Researcher: The target is a Fis family transcriptional regulator from Nitrobacteraceae.

Target sequence: MDMFAPSSDPSEVVTMLIGATVHEVERELMLQTLARCDGNRTHAARVLGVSVRTMRNKIRQYSADGADVPAHG

Starting minibinder sequence: SESREERKLKRRVRALVRRIKKGKANESTFRVKAVVLSAMFGKESVRRVVEELFKENGLGEYIPLFNKFLDQ

Structure prediction before any mutation:
Amino acid sequence: MDMFAPSSDPSEVVTMLIGATVHEVERELMLQTLARCDGNRTHAARVLGVSVRTMRNKIRQYSADGADVPAHG
Amino acid sequence: SESREERKLKRRVRALVRRIKKGKANESTFRVKAVVLSAMFGKESVRRVVEELFKENGLGEYIPLFNKFLDQ
Repeated sequence: MDMFAPSSDPSEVVTMLIGATVHEVERELMLQTLARCDGNRTHAARVLGVSVRTMRNKIRQYSADGADVPAHG
Repeated sequence: SESREERKLKRRVRALVRRIKKGKANESTFRVKAVVLSAMFGKESVRRVVEELFKENGLGEYIPLFNKFLDQ
């Protein structure tokens, strides 16, 4: 059974992330949340429970590291 | 729509390539990306695209590391 199929147990996905740094998991969550918000940083910040300034600073860092930052369209 | 999903996968893998070239990727990066991309696009699609794009970019030495986490 493909553990990553849509019907996969979510707790198994989290288990496979064990060993990763909090920073790396945070980065992925922030970028994917931004994508779901169509690049709207203010909206994504509200969803994530962080300030807009924090969101902006993190996105700037991720972009400098090569991230494909969702554009607000 | 199927072309759209492949385009999305390639964009994410190209971003990973850029991160590796900048020296900003580590083992946690590969673990997280392998898990997330597999869940989004299917393991075999990810394997194919990663192999293609890493080879195209001179990163073939990183394929075994990525596949280690893809196959966990």

Modeller: All structures and binding outcomes here are computed predictions, not measurements.

Researcher: Is the binder swap K22→E favourable for binding?

Modeller: No, it is predicted to be unfavourable. In the binder's first helix, K22 rests against target D65 and G66, whereas glutamate only grazes D65, plausibly because the negative charges repel. Binder K24 gains a hydrogen bond to the target's A64 backbone, but binder R18 loses its bond to the G66 backbone. The starting design remains the parent sequence, on which new swaps are made.

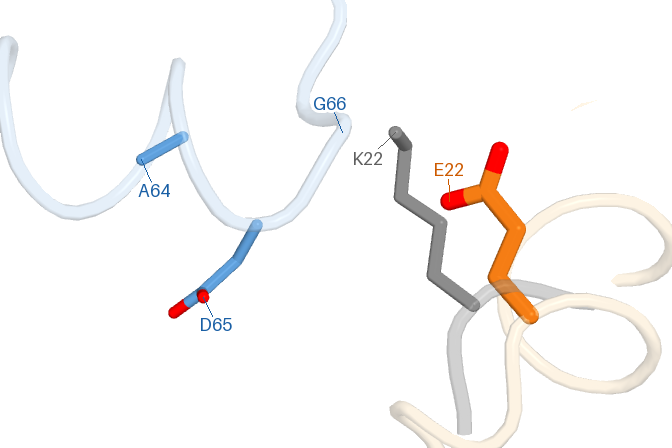
K22→E near target A64, D65 and G66, with the old side chain gray, the new one orange and target residues blue. Each close-up shows one of several predicted models, with close polar atoms joined by dashes; some don't hold up in repeat predictions, and the text doesn't count them.

Researcher: How do R12→K, A15→S and L65→K together change engagement?

Modeller: Predicted engagement is about unchanged, so the parent sequence stays. In helix 1, position 12 loses its salt bridge to target E28, while serine 15 hydrogen-bonds to the backbone of target G66 and D68, which alanine only brushes. These effects may offset each other. Binder position 65, in helix 4, has no lasting target contact either way.

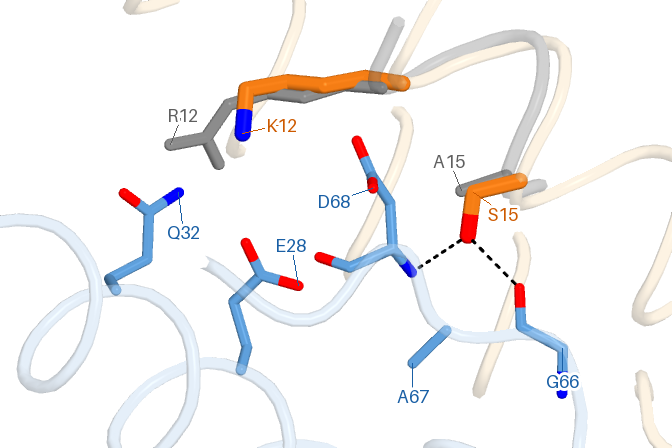
A15→S and R12→K with target E28, G66 and D68.

Researcher: Is complex formation favoured by R18→Y, V32→N and A39→V?

Modeller: It is strongly disfavoured in the prediction, with no reliable placement of the binder. In the parent sequence, R18 bonds to the target's G66 backbone, and V32, in helix 2, sits against target L17, E24 and E28. Polar asparagine may suit that spot poorly, but the three swaps cannot be separated.

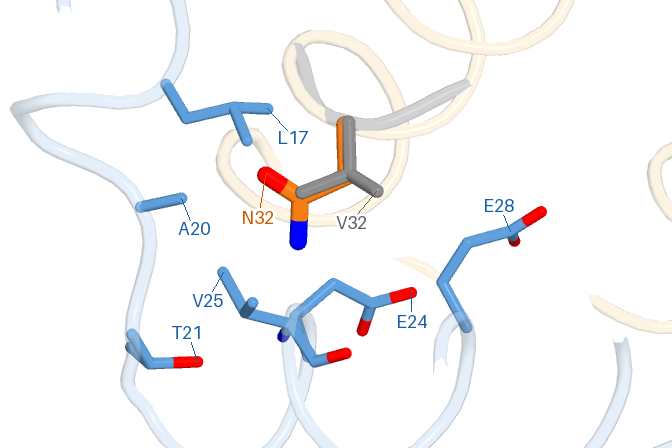
V32→N laid onto the parent sequence's pose, with target L17, E24 and E28.

Researcher: Is R12→K with V32→I a favourable change?

Modeller: No, predicted binding is far worse, and the binder's position is uncertain. Since an earlier variant tolerates R12→K, suspicion falls on isoleucine, whose extra carbon may crowd target L17, E24 and E28.

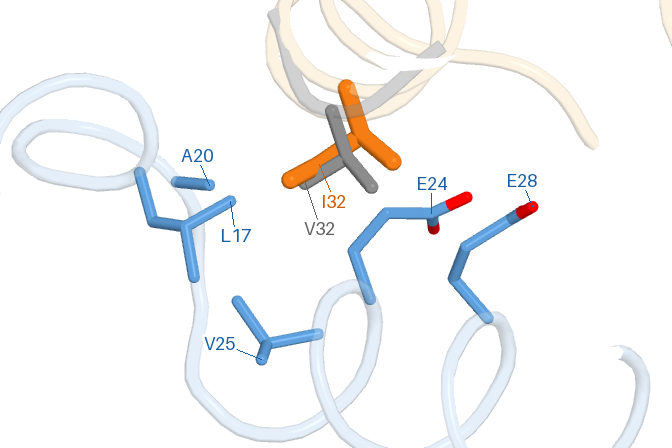
V32→I with target L17, E24 and E28.

Researcher: What does V35→P do to engagement?

Modeller: It greatly weakens modelled engagement, leaving no dependable pose. Binder V35 lies against the target's hydrophobic M16 and L17. Proline lacks the backbone hydrogen that a helix needs for bonding, so it probably distorts helix 2 as well as altering that contact.

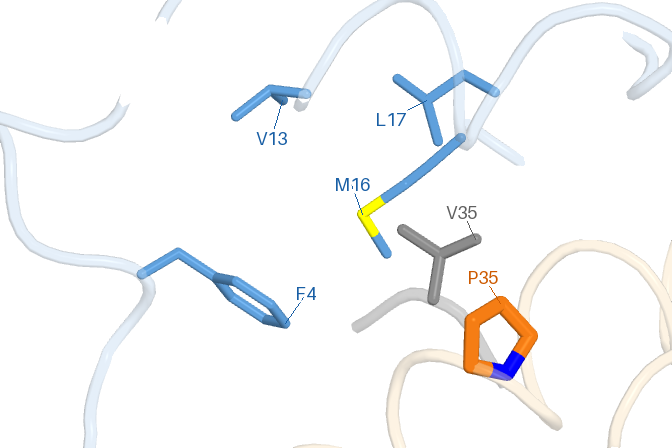
V35→P with target V13, M16 and L17.

Researcher: Does M40→Q favour or disfavour complex formation?

Modeller: It is predicted to favour it, and this variant becomes the parent sequence. Both side chains at this helix 2 position only skim target Q32, so the contacts do not explain the gain.

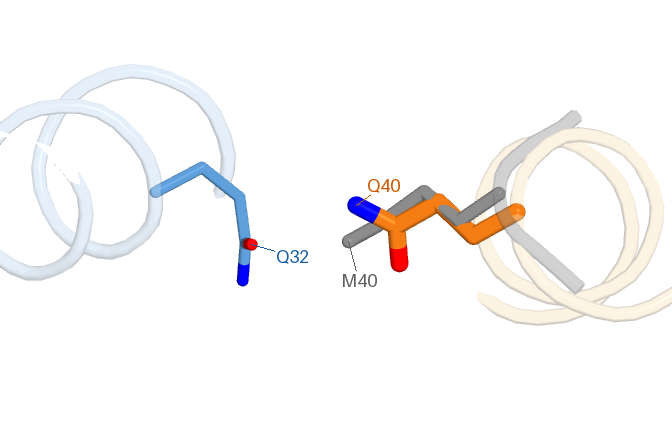
M40→Q beside target Q32.

Researcher: Are V36→M and Q72→R favourable together?

Modeller: No, they are computed to be unfavourable and are dropped. Methionine keeps valine's contact from helix 2 to target E28. At the binder's tail, Q72 hydrogen-bonds to the target's M16 backbone, while arginine finds no stable partner. Either that loss or the longer side chain at 36 could be responsible.

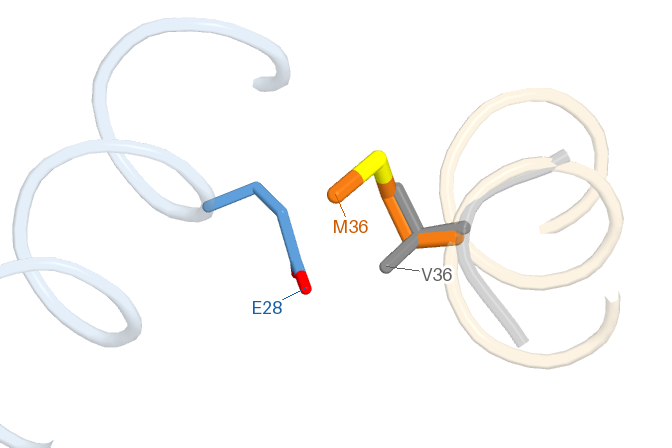
V36→M beside target E28.

Researcher: How do V36→Y and Q72→V affect engagement?

Modeller: They sharply weaken predicted engagement. Tyrosine still meets target E28, and binder V32 gains contact with target V25, but the tail's bond to target M16 disappears and binder K22 leaves target D65. The bulky ring may shift the binder, though its effect is not isolated.

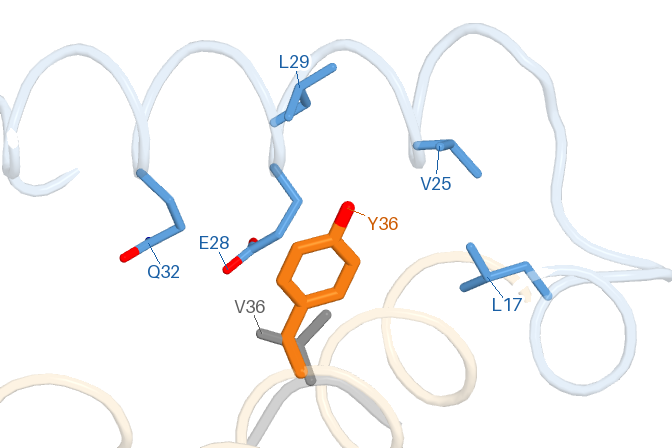
V36→Y with target V25, E28 and Q32.

Researcher: Is the complex favoured with R12→H, K22→V and K33→W?

Modeller: It is predicted to be heavily disfavoured, and no trustworthy arrangement emerges. In the parent sequence, R12 and helix 2's K33 form salt bridges with target E28, and K22 touches target D65. Removing these positive charges together probably spoils the match to an acidic surface.

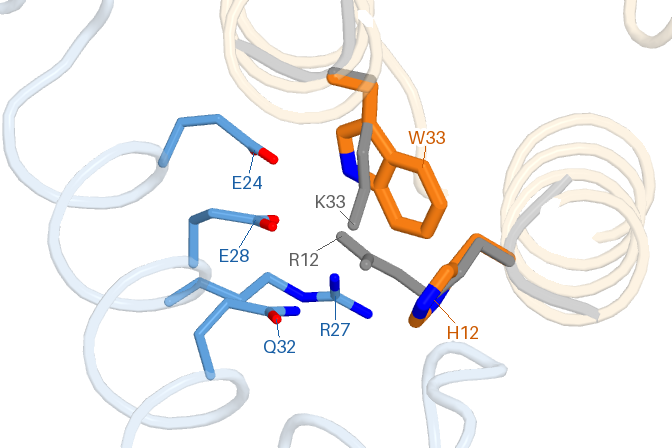
R12→H and K33→W laid onto the parent sequence's pose, with target E24, R27, E28 and Q32.

Researcher: Would K8→L, R19→K and S38→G be favourable?

Modeller: No, expected binding is much poorer. In helix 1, lysine 19 keeps the salt bridge to target E24 but loses arginine's packing against target R27, while staying near that like charge. Binder R11, R18 and K22 lose contacts with target D68, G66 and D65 respectively, although binder R12 and R31 gain hydrogen bonds. Positions 8 and 38 stay off the target, which makes R19→K the likeliest cause.

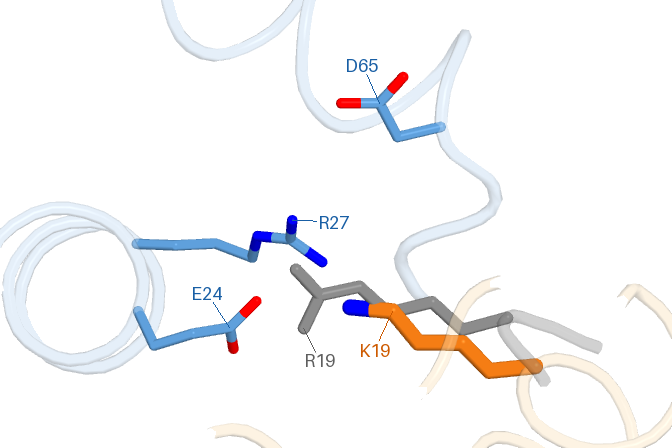
R19→K with target E24, R27 and D65.

Researcher: How does engagement respond to R19→K with A34→G?

Modeller: It drops steeply in the prediction, without a reliable pose. Arginine's broad, flat end may fit beside target E24 and R27 better than lysine does. However, glycine could also loosen helix 2, even though binder A34 has no regular target contact.

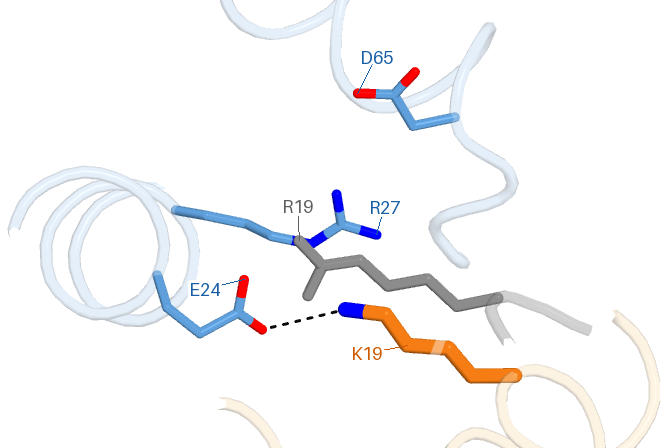
R19→K beside target E24, R27 and D65.

Researcher: Do N26→T and S38→G favour complex formation?

Modeller: Yes, formation is predicted to be favoured, and both enter the parent sequence. Neither loop position 26 nor helix 2 position 38 holds a target contact before or after. Binder R12 gains a hydrogen bond to target Q32, but so it does in the K8→L, R19→K, S38→G variant, so the explanation remains uncertain.

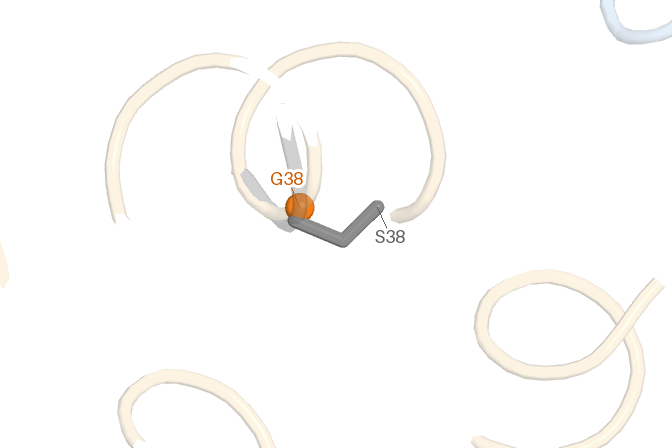
S38→G, with no target residue close enough to draw.

Researcher: Is the combination of R4→P, R14→A and A39→L favourable?

Modeller: Yes, modelled binding improves, and all three join the parent sequence. Leucine 39 reaches from helix 2 to target V13, a hydrophobic contact that alanine lacks. That plausibly helps, although the swaps at 4 and 14, in helix 1 and off the interface, may contribute indirectly.

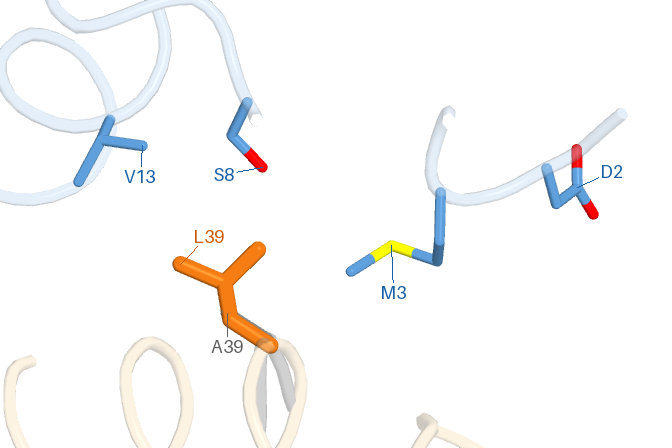
A39→L with target D2, M3, S8 and V13.

Researcher: How do V49→A and E61→K alter engagement?

Modeller: They leave predicted engagement about the same and are not kept. These binder positions, in helices 3 and 4, make no sustained target contact with either side chain.

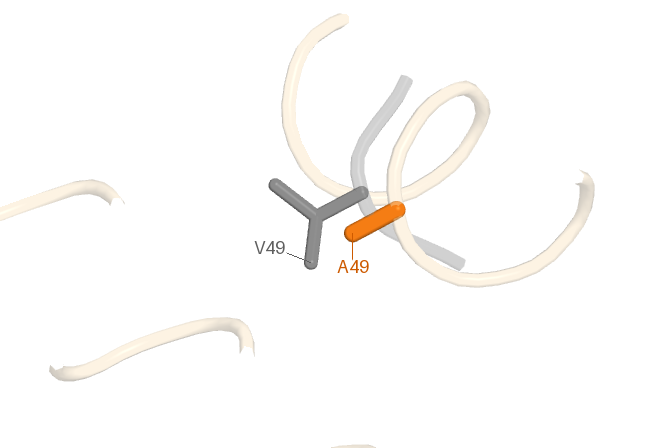
V49→A, with no target residue near enough to show.

Researcher: Is complex formation favoured or disfavoured by R31→F?

Modeller: It is computed to be strongly disfavoured. From helix 2, both side chains lie along target L17 through A20, but phenylalanine cannot make arginine's hydrogen bond to the I18 backbone. Binder S28 also loses contact with target A20, binder Q72 loses its bond to target M16, and binder L39 moves from target V13 to M16. This suggests that arginine's bond aligns the surrounding interface.

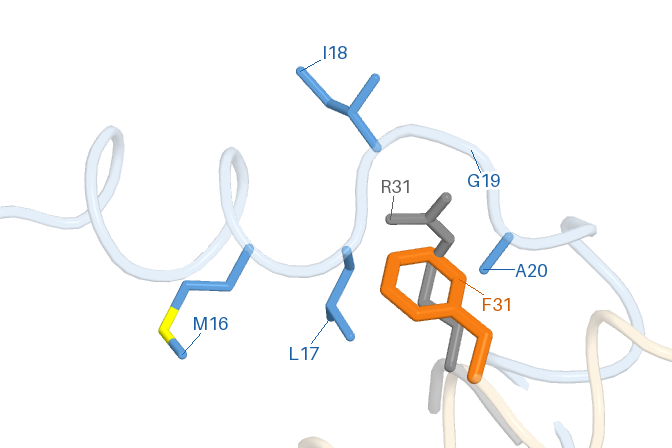
R31→F with target M16 through A20.

Researcher: Are E5→A, V46→A and V49→A favourable for binding?

Modeller: They are predicted to be roughly neutral, so the parent sequence stands. Binder position 5 in helix 1 and positions 46 and 49 in helix 3 lack persistent target contacts, before and after.

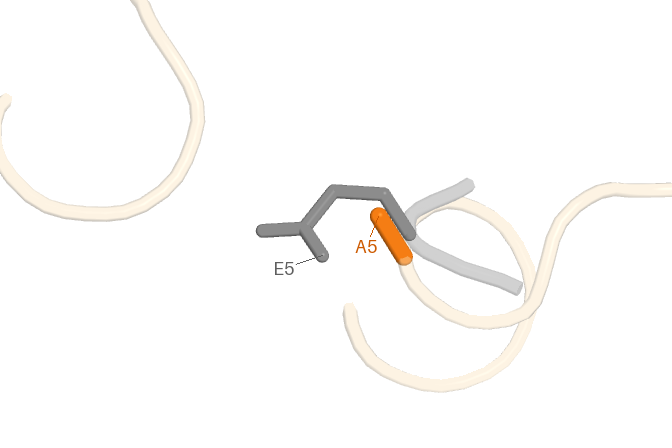
E5→A, with no target residue within drawing range.

Researcher: What happens to engagement with S28→T and V32→I?

Modeller: It is expected to weaken greatly, and the binder cannot be placed with confidence. In helix 2, S28 nestles against target A20 and E24 and hydrogen-bonds to the T21 backbone, while V32 meets target E24 and E28. Each swap adds a carbon, so crowding is plausible, as in the other V32→I variant.

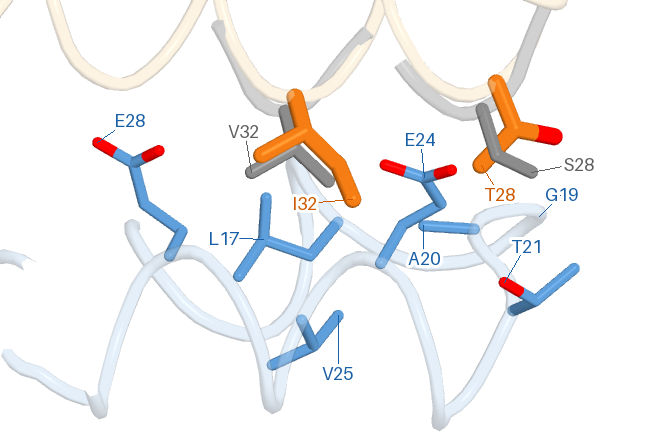
S28→T and V32→I with target A20, T21, E24 and E28.

Researcher: Do K8→L and E61→K favour the complex?

Modeller: Predicted formation is essentially unaffected, and neither is kept. Neither position engages the target directly. Binder A15 gains contact with target A67, while binder R12 loses its salt bridge to target E28. Binder K33 stops packing against E28 but also escapes the like charge of target R27, so these shifts may balance.

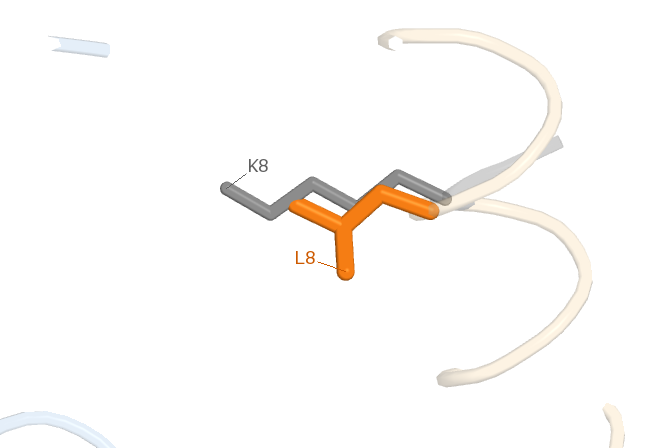
K8→L, with no target residue close enough to appear.

Researcher: Is T29→N with V32→W favourable?

Modeller: No, it is predicted to be highly unfavourable, with no convincing pose. Binder T29, in helix 2, touches and hydrogen-bonds to target E24. Asparagine may disturb that bond, and tryptophan is probably too large for valine's place beside target E24 and E28.

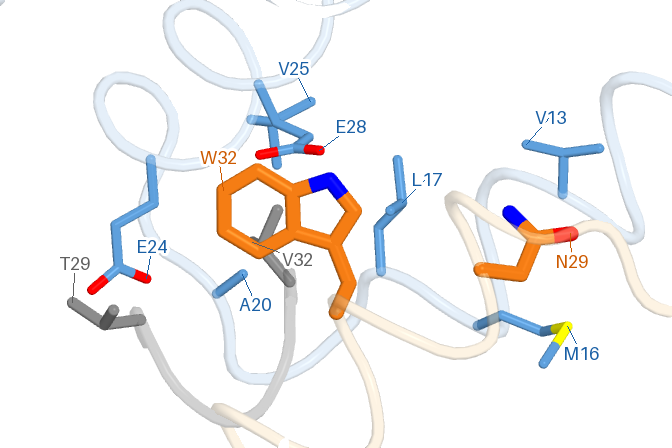
T29→N and V32→W with target L17, E24, V25 and E28.

Researcher: Which design comes out best overall?

Modeller: The one carrying R4→P, R14→A, N26→T, S38→G, A39→L and M40→Q. Its predicted binding is far better than the starting design's, and its interface is modelled with confidence.

Final sequence: SESPEERKLKRRVAALVRRIKKGKATESTFRVKAVVLGLQFGKESVRRVVEELFKENGLGEYIPLFNKFLDQ

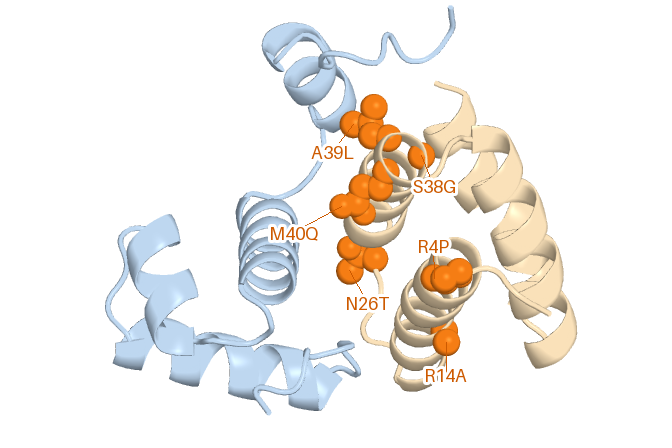
The whole final complex, with the target pale blue, the binder pale orange and side chains that differ from the start as orange spheres.

Researcher: What does this target want from a binder?

Modeller: The predictions favour positive side chains facing its acidic residues: binder R11 at target D68, R19 at E24, K22 at D65, and R12 and K33 at E28, though the R12 bridge appears dispensable. Along binder helix 2, they favour compact residues at S28, T29, V32 and V36, and hydrophobic V35 and L39 against the target's M16, L17 and V13. They also favour hydrogen bonds to the target's backbone, most clearly from binder R31 to I18, and possibly from binder Q72 to M16. Glutamine at binder position 40 helps for reasons the contacts leave open.

Single swaps argue against glutamate at binder position 22, phenylalanine at 31 and proline at 35. Combined swaps suggest, less certainly, avoiding lysine at 19, larger or polar residues at 32, and extra bulk at 36.